# An antibody Fv against a fish death domain-containing protein

The binder covered a mostly helical surface of a death domain-containing protein from Percomorphaceae. One stretch offered methionine and leucine among acidic side chains, while another carried two arginines and ended in a pair of alanines and a loop.

Target sequence: MSTDVPAVPPRPNGDDCRLPDSVLQNVPSDRELSRLASRLGAEWEMVLLDLGVSAEALYRCRSDHSLNTQAAALASLVLWRRSEGRKATLGRLLRSLEAAGVHPSVLEDAVMC

Starting Fv: VH: EVQLVESGGGLVQPGGSLRLSCAASEFTFDFHYMSWVRQAPGKGLEWVSVIFSRGATAYADSVKGRFTISRDSSKNTLYLQMNSLRAEDTAVYYCARSRTLLGMEYWGQGTLVTVSS VL: DIQMTQPPSPLFASVGDRVTITCRASQSISNYLAWYQQKPGKAPKLLIYKASTLQSGVPSRFSGSGSETEFTLTISSLQPDDFATYYCQQSLGLPLTFGQGTKVEIK

Co-folded model of the target and the binder:
């Protein structure tokens, strides 16, 4: 949870909403990962590969959740966070999301809204 | 500008091995995505393998278990180790690099691999 | 696997023509599509990514449109340098897959 985010006027269109650097240093909570997983599309596998989750681990997550891509994505994100510990920051996640062409508002909404 | 130069292609018998190299200039692999893409003579493009920015790898089913992608960041070099080669592996092999996962921005000129008795 | 289909080659055109090349995905790929140009003996060159975004250094006569399963590359006024083979490629998931190519030849 950001400790010092100032009160912000109603958000401009989603393109202008950006997370502060202090927030980007945080490890995402279970709630934030769940909200992110609900907003990711089919690109979730490419994102998780870029985060460093192995293809074999993703195959298992997809197999374990074969009819629920949101659940597979969430399981994979939780695996990533566990394997990286304190290095599993929102900033790292944002970089991989942007590399896969996911608009920043997807993560911003998961964290802030 | 960014330049990619492939080497290590040649003629090899079925069952043989080759190692392809892709020397890169003017960047480090830590911030980029590197792929191998091949093109059989007179045919279209086929993706072979990718190595992601943090080292995760993936392969086309046709080469999985036989080919290994790797990199040496100290030498700015990407490798493709090709084992148990088959006639169907005959192609020009390109290395490609990108800053995102959305398209392959830079390509080498390719190196020819011919697998024939 | 996501299969990418391009119509049969070749496509004949004259300098100055508006040329449209289509590409169809076997399932929705949202807008995760790239277009490449390739000339004989040369490496492919990225033209368009994310269906409609022009790669830096590519002439503005090239444009891309479409989403989901149907995509189009348009050359607004064909130039002599544009006679080449054009490939679409989906970038949504692994394995990455290309269309078989559409060759643009002089009429």
């Amino acid at each position: 949870m950001s400790t010092d985010v100032p009160a912000v006027p109603p958000r401009p269109n989603g393109d202008d909403c950006r997370l502060p650097d202090s927030v980007l240093q945080n490890v995402p909570s279970d709630r934030e990962l769940s909200r992110l997983a609900s907003r990711l599309g089919a690109e979730w596998e490419m994102v998780l590969l870029d985060l460093g989750v192995s293809a074999e681990a993703l195959y298992r997550c997809r197999s374990d959740h074969s009819l629920n891509t949101q659940a597979a994505a969430l399981a994979s994100l939780v695996l990533w966070r566990r394997s990286e510990g304190r290095k599993a920051t929102l900033g790292r996640l944002l970089r991989s999301l942007e590399a896969a062409g996911v608009h920043p508002s997807v993560l911003e909404d998961a964290v802030m809204c | 500008e960014v330049q990619l130069v492939e080497s290590g292609g040649g003629l090899v018998q079925p069952g043989g091995s080759l190692r392809l190299s892709c020397a890169a200039s003017e960047f480090t692999f830590d911030f980029h995505y590197m792929s191998w893409v091949r093109q059989a003579p007179g045919k279209g493009l086929e993706w072979v393998s990718v190595i992601f920015s943090r080292g995760a790898t993936a392969y086309a089913d046709s080469v999985k278990g036989r080919f290994t992608i790797s990199r040496d960041s100290s030498k700015n070099t990407l490798y493709l180790q090709m084992n148990s080669l088959r006639a169907e592996d005959t192609a020009v092999y390109y290395c490609a690099r990108s800053r995102t996962l959305l398209g392959m921005e830079y390509w080498g000129q390719g190196t020819l691999v011919t697998v024939s008795s | 696997d996501i299969q990418m289909t391009q119509p049969p080659s070749p496509l004949f055109a004259s300098v100055g023509d508006r040329v449209t090349i289509t590409c169809r995905a076997s399932q929705s790929i949202s807008n995760y599509l790239a277009w490449y140009q390739q000339k004989p003996g040369k490496a492919p060159k990225l033209l368009i990514y994310k269906a409609s975004t022009l790669q830096s250094g590519v002439p503005s006569r090239f444009s891309g449109s479409g989403s989901e399963t149907e995509f189009t590359l348009t050359i607004s006024s064909l130039q002599p340098d544009d006679f080449a083979t054009y490939y679409c490629q989906q970038s949504l998931g692994l394995p990455l897959t290309f269309g078989q190519g559409t060759k643009v030849e002089i009429k």

All structures and binding effects described here were predicted by computation, and none was measured. H: and L: mark the binder's heavy and light chains, and target residues have no prefix. Numbering is sequential along each chain. Each step edited the baseline, meaning the best design up to that point.

## The light-chain edge and the heavy-chain loops beside it

Step 1 combined L:p.Tyr32Phe in CDR-L1 with L:p.Leu96Val in CDR-L3, and predicted affinity decreased. L:Tyr32 had rested against Glu43 and hydrogen-bonded to the Ala100 backbone. Phenylalanine, lacking the hydroxyl, only grazed that area, while L:Val96 lost a faint contact with Met46. The missing hydrogen bond was a plausible cause, though the edits were not separated.

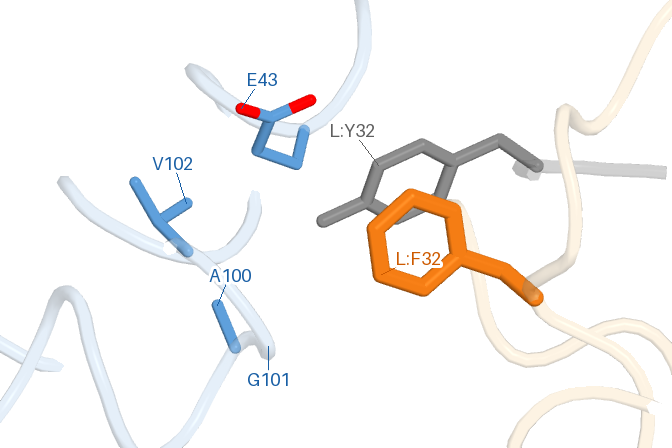
L:p.Tyr32Phe near Glu43, Ala100 and Gly101, with the old side chain gray, the new one orange and target residues blue. Dashes in these pictures mark polar contacts in a single prediction; the discussion ignores those that don't recur across predictions.

Step 2 made H:p.Phe31Trp in CDR-H1 and L:p.Ser91Asp in CDR-L3, and predicted affinity fell sharply. Tryptophan reached Arg95 and Ala99 from a previously idle position, and L:Asp91 brushed Met46 as serine had. However, the pose shifted, and H:Tyr33 lost its hold on Asp50 and Ala99. Either the added bulk or a new charge near nonpolar Met46 may have been responsible.

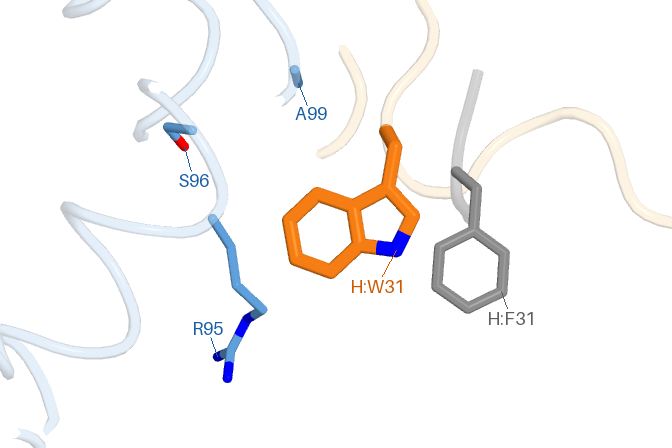
H:p.Phe31Trp with Arg95, Ser96 and Ala99.

Step 3, L:p.Tyr32Arg with L:p.Leu92Asp in CDR-L3, left predicted affinity about the same, so the starting design remained the baseline. Arginine formed a salt bridge with Glu43 and hydrogen bonds to the Ala100 and Gly101 backbones, although L:Lys50 lost its bond to Gly101. L:Asp92 gave up leucine's packing against Ala42 and Glu43 and put a negative charge near that glutamate. Gains and losses may have cancelled.

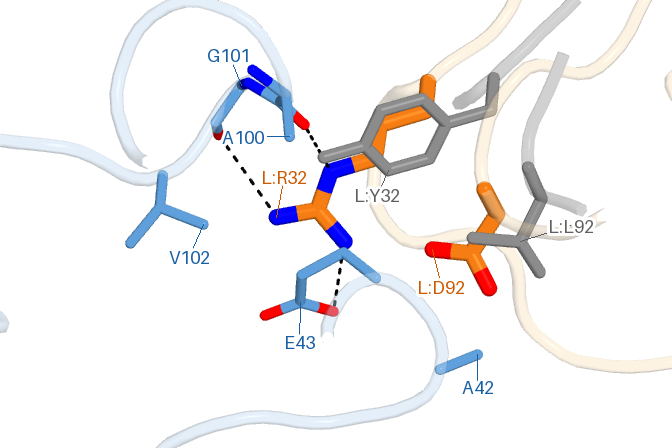
L:p.Tyr32Arg and L:p.Leu92Asp with Ala42, Glu43, Ala100 and Gly101.

With H:p.Phe52Asn in CDR-H2 and H:p.Leu102Thr in CDR-H3, the step 4 variant was expected to be a much weaker binder. H:Phe52 had spanned Met46, Leu49 and Asp50, and H:Leu102 had covered Ala100 and Gly101. The Fv now sat differently, with asparagine keeping only Met46 and threonine skimming Glu43. Smaller, more polar residues probably could not replace those two nonpolar surfaces.

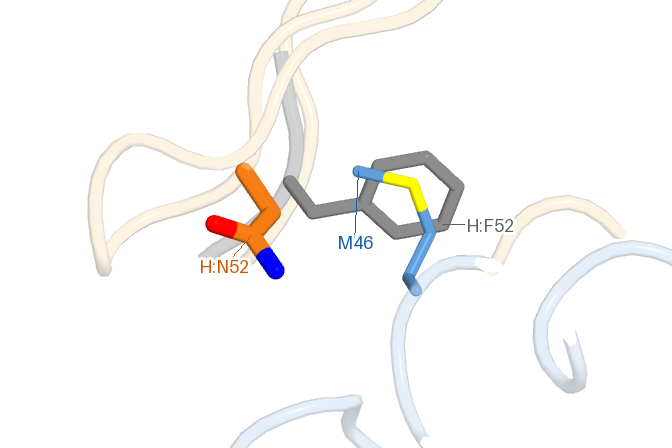
H:p.Phe52Asn with Met46.

Step 5 introduced L:p.Thr53Ser in CDR-L2 and L:p.Gly93Ser in CDR-L3; predicted affinity held level, and the pair was not kept. Neither L:Thr53 nor its replacement engaged the target, and L:Ser93 met Met46 as lightly as glycine had. A new hydrogen bond between the H:Phe31 backbone and Arg95 brought no evident benefit.

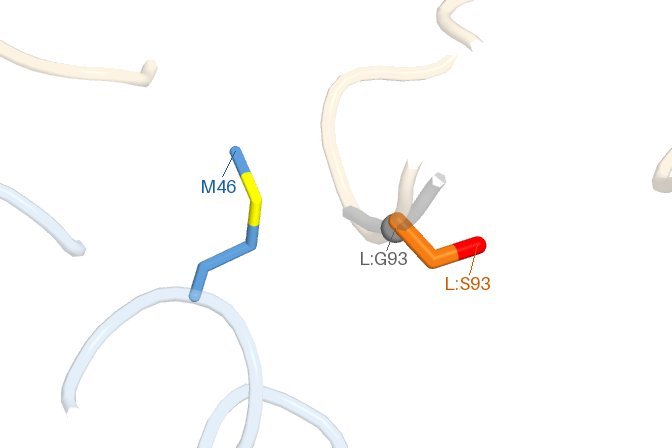
L:p.Gly93Ser with Met46.

## The surface around Met46 and Ala99

Step 6 paired H:p.Leu101Tyr in CDR-H3 with L:p.Leu92Ile, and predicted affinity decreased greatly. H:Leu101 had lain across Met46, Ala99 and Ala100, with a main-chain hydrogen bond to Ala99, while L:Leu92 had covered Ala42 and Glu43. The variant could not be placed reliably on the target, so contacts could not show whether the tyrosine or the differently branched isoleucine was the problem.

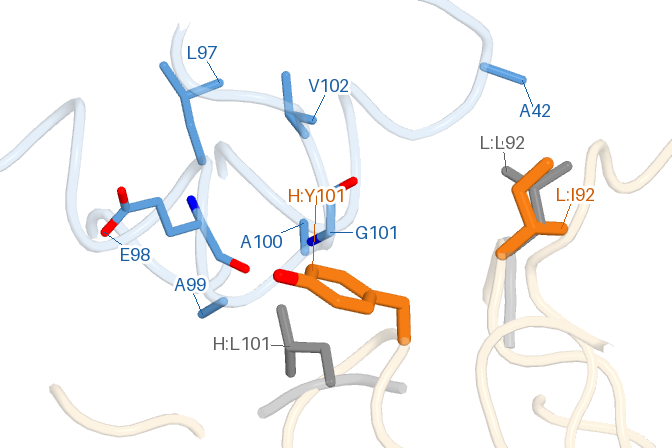
H:p.Leu101Tyr and L:p.Leu92Ile with Ala42, Ala99 and Ala100.

After H:p.Phe31Ile and H:p.Leu101Trp in step 7, predicted affinity was essentially unchanged, and the baseline stood. H:Ile31 made no lasting contact. Tryptophan kept leucine's packing partners and added Val47 and Asp50, but lost the main-chain bond to Ala99. Meanwhile, H:His32 replaced H:Tyr33 at Asp50 and Ala99. A large ring could evidently fit here, which argued against size alone as the explanation for step 6.

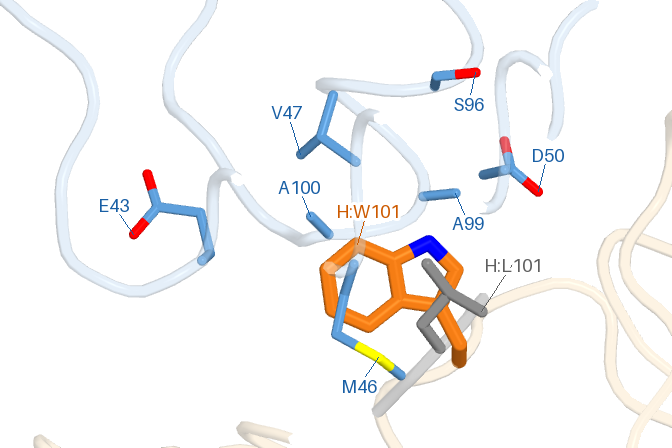
H:p.Leu101Trp with Met46, Val47, Asp50, Ala99 and Ala100.

Step 8 brought in H:p.Phe52Glu and L:p.Tyr32Asn, and predicted affinity fell steeply. No dependable pose emerged. Judging from the old contacts, glutamate would have put a negative charge where the phenyl ring had met Met46, Leu49 and acidic Asp50. Asparagine may also have been too short to reach the Ala100 backbone.

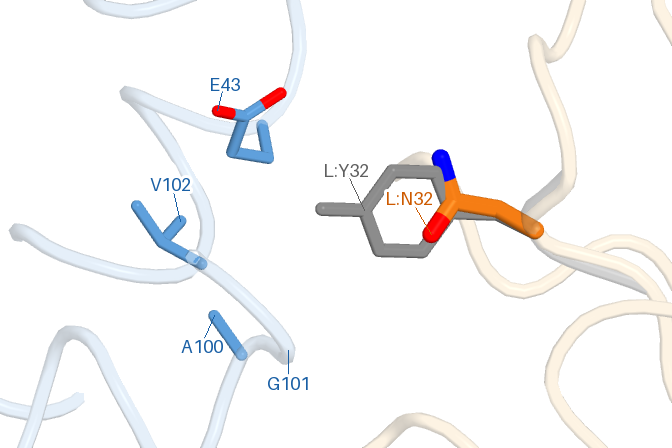
L:p.Tyr32Asn with Glu43, Ala100 and Gly101.

Step 9 combined L:p.Ser91Asn and L:p.Gly93Ser, and predicted affinity rose, making this variant the baseline. L:Asn91 still only grazed Met46, L:Ser93 had no stable contact, and H:Phe31 settled against Arg95. These small changes did not readily explain the gain. The neutral showing of L:Ser93 in step 5 pointed toward the asparagine or the combination, but neither edit was tried alone.

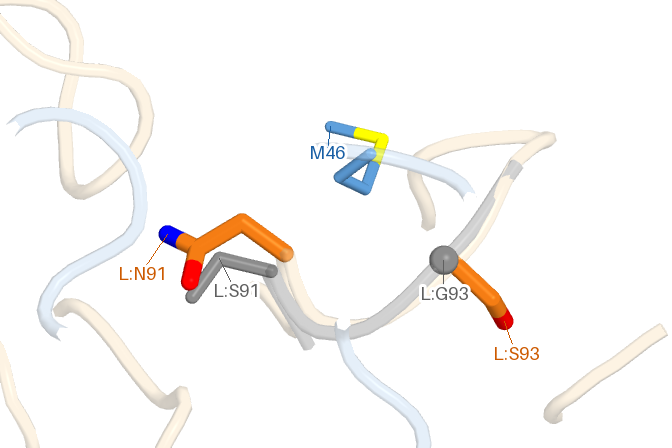
L:p.Ser91Asn and L:p.Gly93Ser with Met46.

The step 10 variant, carrying H:p.Arg99Tyr in CDR-H3 and L:p.Leu92Gln, was expected to be a weaker binder than the new baseline. H:Arg99 had made no lasting contact, and tyrosine only just reached the target's Ala99. Glutamine kept leucine's contact with Ala42 but not with Glu43, so reduced packing at this edge may have contributed.

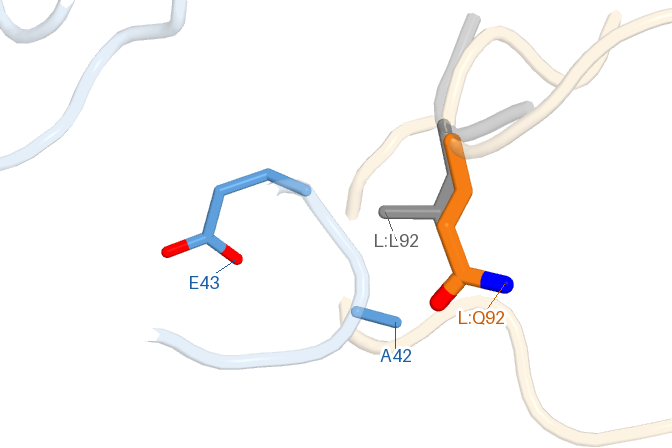
L:p.Leu92Gln with Ala42 and Glu43.

## The flanks at Arg92 and Gly101

Step 11 made H:p.Arg54Gln in CDR-H2 and H:p.Leu101Thr, with little change in predicted affinity and none to the baseline. H:Arg54 had touched Leu51 and Arg92, placing two positive charges close together. In a shifted pose, neutral glutamine hydrogen-bonded to Arg92 and Ser96, and H:Asp30 formed a salt bridge with Arg95. Threonine, however, made only glancing contacts, and H:Thr100 and H:Leu102 lost their packing along Ala99 to Gly101. New polar contacts seemed to offset a looser CDR-H3.

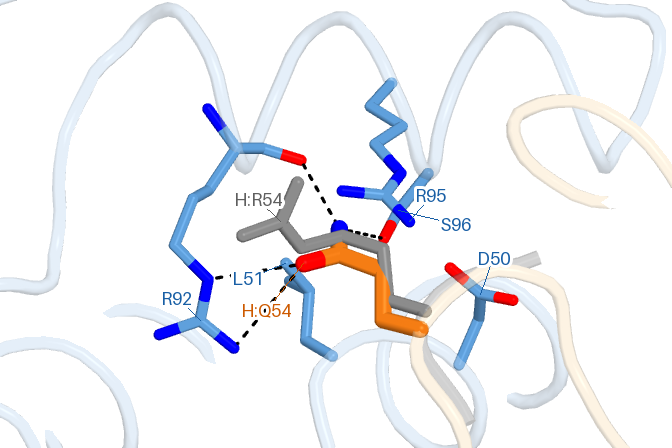
H:p.Arg54Gln with Leu51, Arg92, Arg95 and Ser96.

For H:p.Arg54Pro with L:p.Leu92Asn in step 12, predicted affinity decreased by a wide margin. The modelled complex was too uncertain to yield contacts. Proline restricts the backbone and could have distorted CDR-H2, while asparagine removed the nonpolar side chain that had lain on Ala42 and Glu43. Their shares of the loss remained unknown.

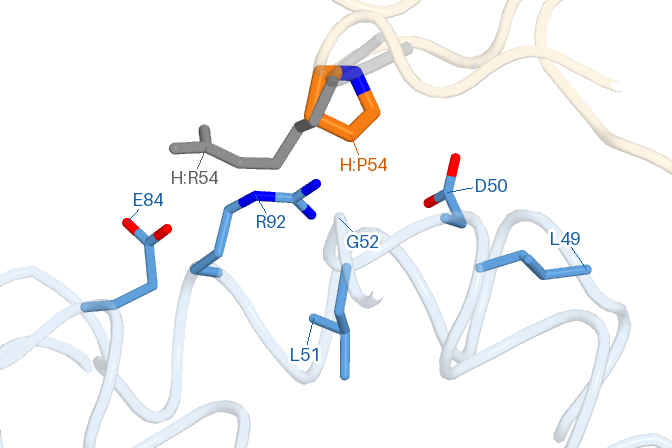
H:p.Arg54Pro with Leu51, Glu84 and Arg92.

Step 13 joined H:p.Leu102Arg to L:p.Thr53Asn, and predicted affinity fell. Arginine lost leucine's contacts with Ala100 and Gly101 and found no steady partner, while L:Asn53 stayed off the target. Neighbouring H:Leu101 also lost its packing and main-chain bond with Ala99, and H:Phe52 left Asp50. A long, charged side chain probably suited the small, uncharged patch poorly.

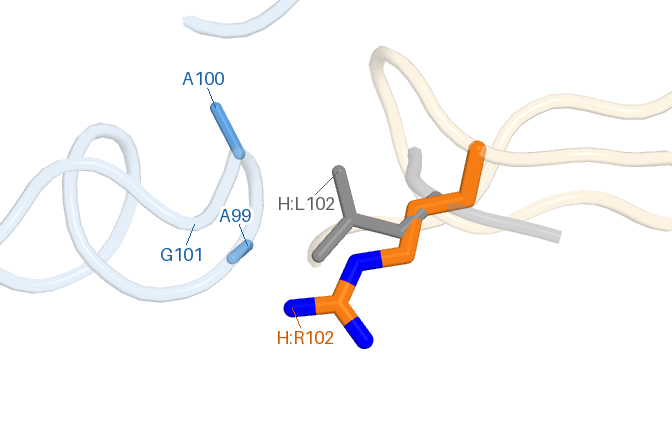
H:p.Leu102Arg with Ala99, Ala100 and Gly101.

In step 14, H:p.Leu102Lys and the CDR-L3 edit L:p.Leu94Asn gave what was expected to be a far weaker binder. H:Leu102 had covered Ala100 and Gly101, and L:Leu94 had lain against Met46 and Leu49. The Fv adopted another pose, in which lysine paired with Asp15 and the L:Asn94 backbone bonded to that of Gly101. Those polar links apparently did not make up for the lost hydrophobic packing.

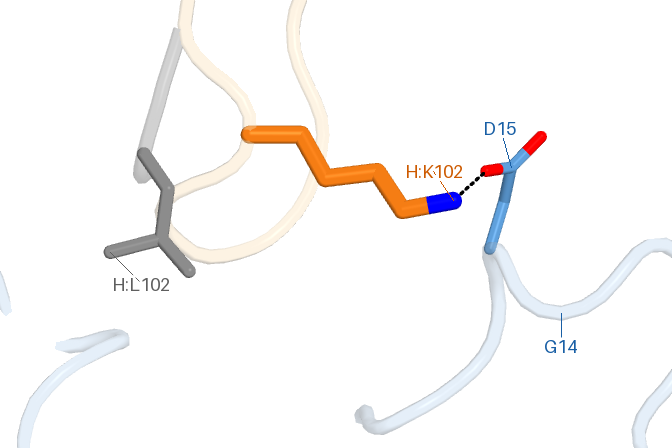
H:p.Leu102Lys with Gly14 and Asp15.

## Asp50 and the rim of the interface

Step 15 paired H:p.Met34Ala in CDR-H1 with H:p.Ser53Gln in CDR-H2; predicted affinity increased, and both edits entered the baseline. Glutamine preserved serine's hydrogen bond to Asp50, and its longer side chain also lay against that residue. H:His32 gained a hydrogen bond to Asp50 and packing with Asp50 and Ala99, while H:Phe31 left Arg95. Neither H:Met34 nor H:Ala34 engaged the target, but the smaller residue might have let CDR-H1 resettle. Fuller enclosure of Asp50 was a likely reason for the pair's gain.

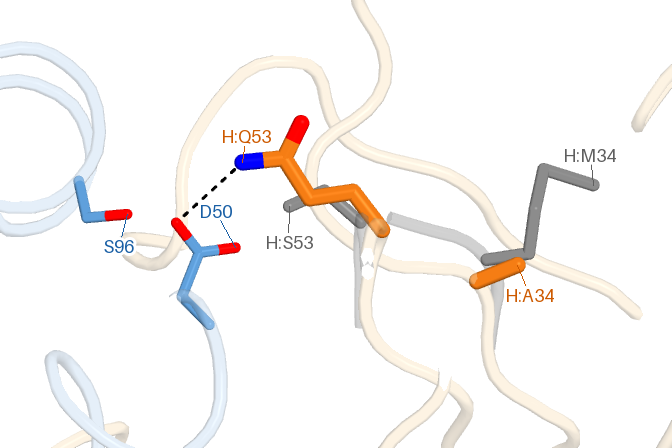
H:p.Ser53Gln and H:p.Met34Ala with Asp50 and Ser96.

Step 16 tested H:p.Arg99Ala with the framework edit L:p.Tyr49Ser, and predicted affinity hardly moved. Neither position held a stable target contact before or after, which probably explained why shortening two large side chains mattered so little. The edits were not carried forward.

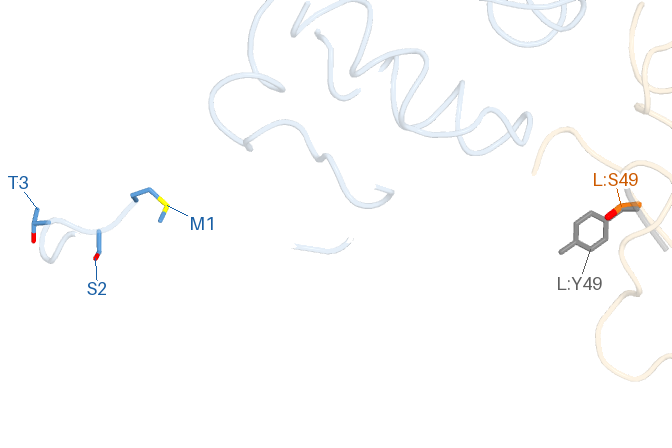
L:p.Tyr49Ser with Met1, Ser2 and Thr3.

With H:p.Phe29Asp in CDR-H1 and H:p.Ala58Glu in CDR-H2, step 17 left predicted affinity about where it was, and the baseline was retained. H:Asp29, like the phenylalanine before it, had no steady partner. H:Glu58 brushed Ala55, and H:Arg54 picked up Gly52. Neither new acid formed a salt bridge with the target, consistent with their peripheral positions.

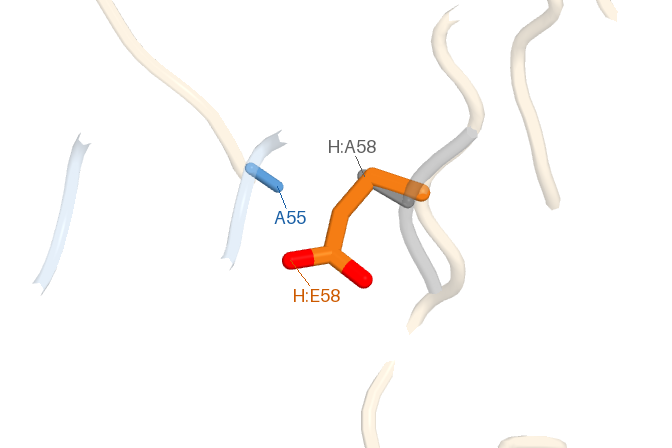
H:p.Ala58Glu with Ala55.

## The whole interface

The best design came from step 15 and carried L:p.Ser91Asn, L:p.Gly93Ser, H:p.Met34Ala and H:p.Ser53Gln. It was expected to be a much stronger binder than the starting Fv, and its interface was modelled with confidence.

Final Fv: VH: EVQLVESGGGLVQPGGSLRLSCAASEFTFDFHYASWVRQAPGKGLEWVSVIFQRGATAYADSVKGRFTISRDSSKNTLYLQMNSLRAEDTAVYYCARSRTLLGMEYWGQGTLVTVSS VL: DIQMTQPPSPLFASVGDRVTITCRASQSISNYLAWYQQKPGKAPKLLIYKASTLQSGVPSRFSGSGSETEFTLTISSLQPDDFATYYCQQNLSLPLTFGQGTKVEIK

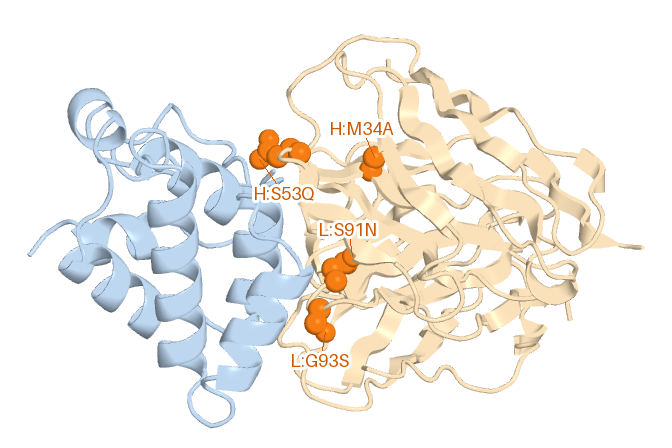
The final complex, with the target pale blue, the binder pale orange and side chains that differ from the start as orange spheres.

The predictions favored a nonpolar cover over Met46, Leu49, Ala99 and Ala100, supplied mainly by aromatic H:Phe52 with H:Leu101, H:Leu102 and L:Leu94. Beside it, they favored side chains that both hydrogen-bonded to Asp50 and packed against it, as H:His32 and H:Gln53 did. At the light-chain edge, the preferred arrangement had L:Leu92 against Ala42 and Glu43, and a donor long enough to reach the Ala100 backbone, such as L:Tyr32. L:Asn91 and L:Ser93 were favored as a pair, without a clear structural reason.

Because edits always came in pairs, the things to avoid were inferences. The predictions disfavored variants with polar or charged replacements for H:Phe52, H:Leu102 or L:Leu94, or with proline in place of H:Arg54. Exchanges of H:Leu101 or L:Leu92 at best broke even, and only alongside new contacts. Overall, they favored keeping the hydrophobic contacts intact while building up uncharged, hydrogen-bonding side chains around Asp50.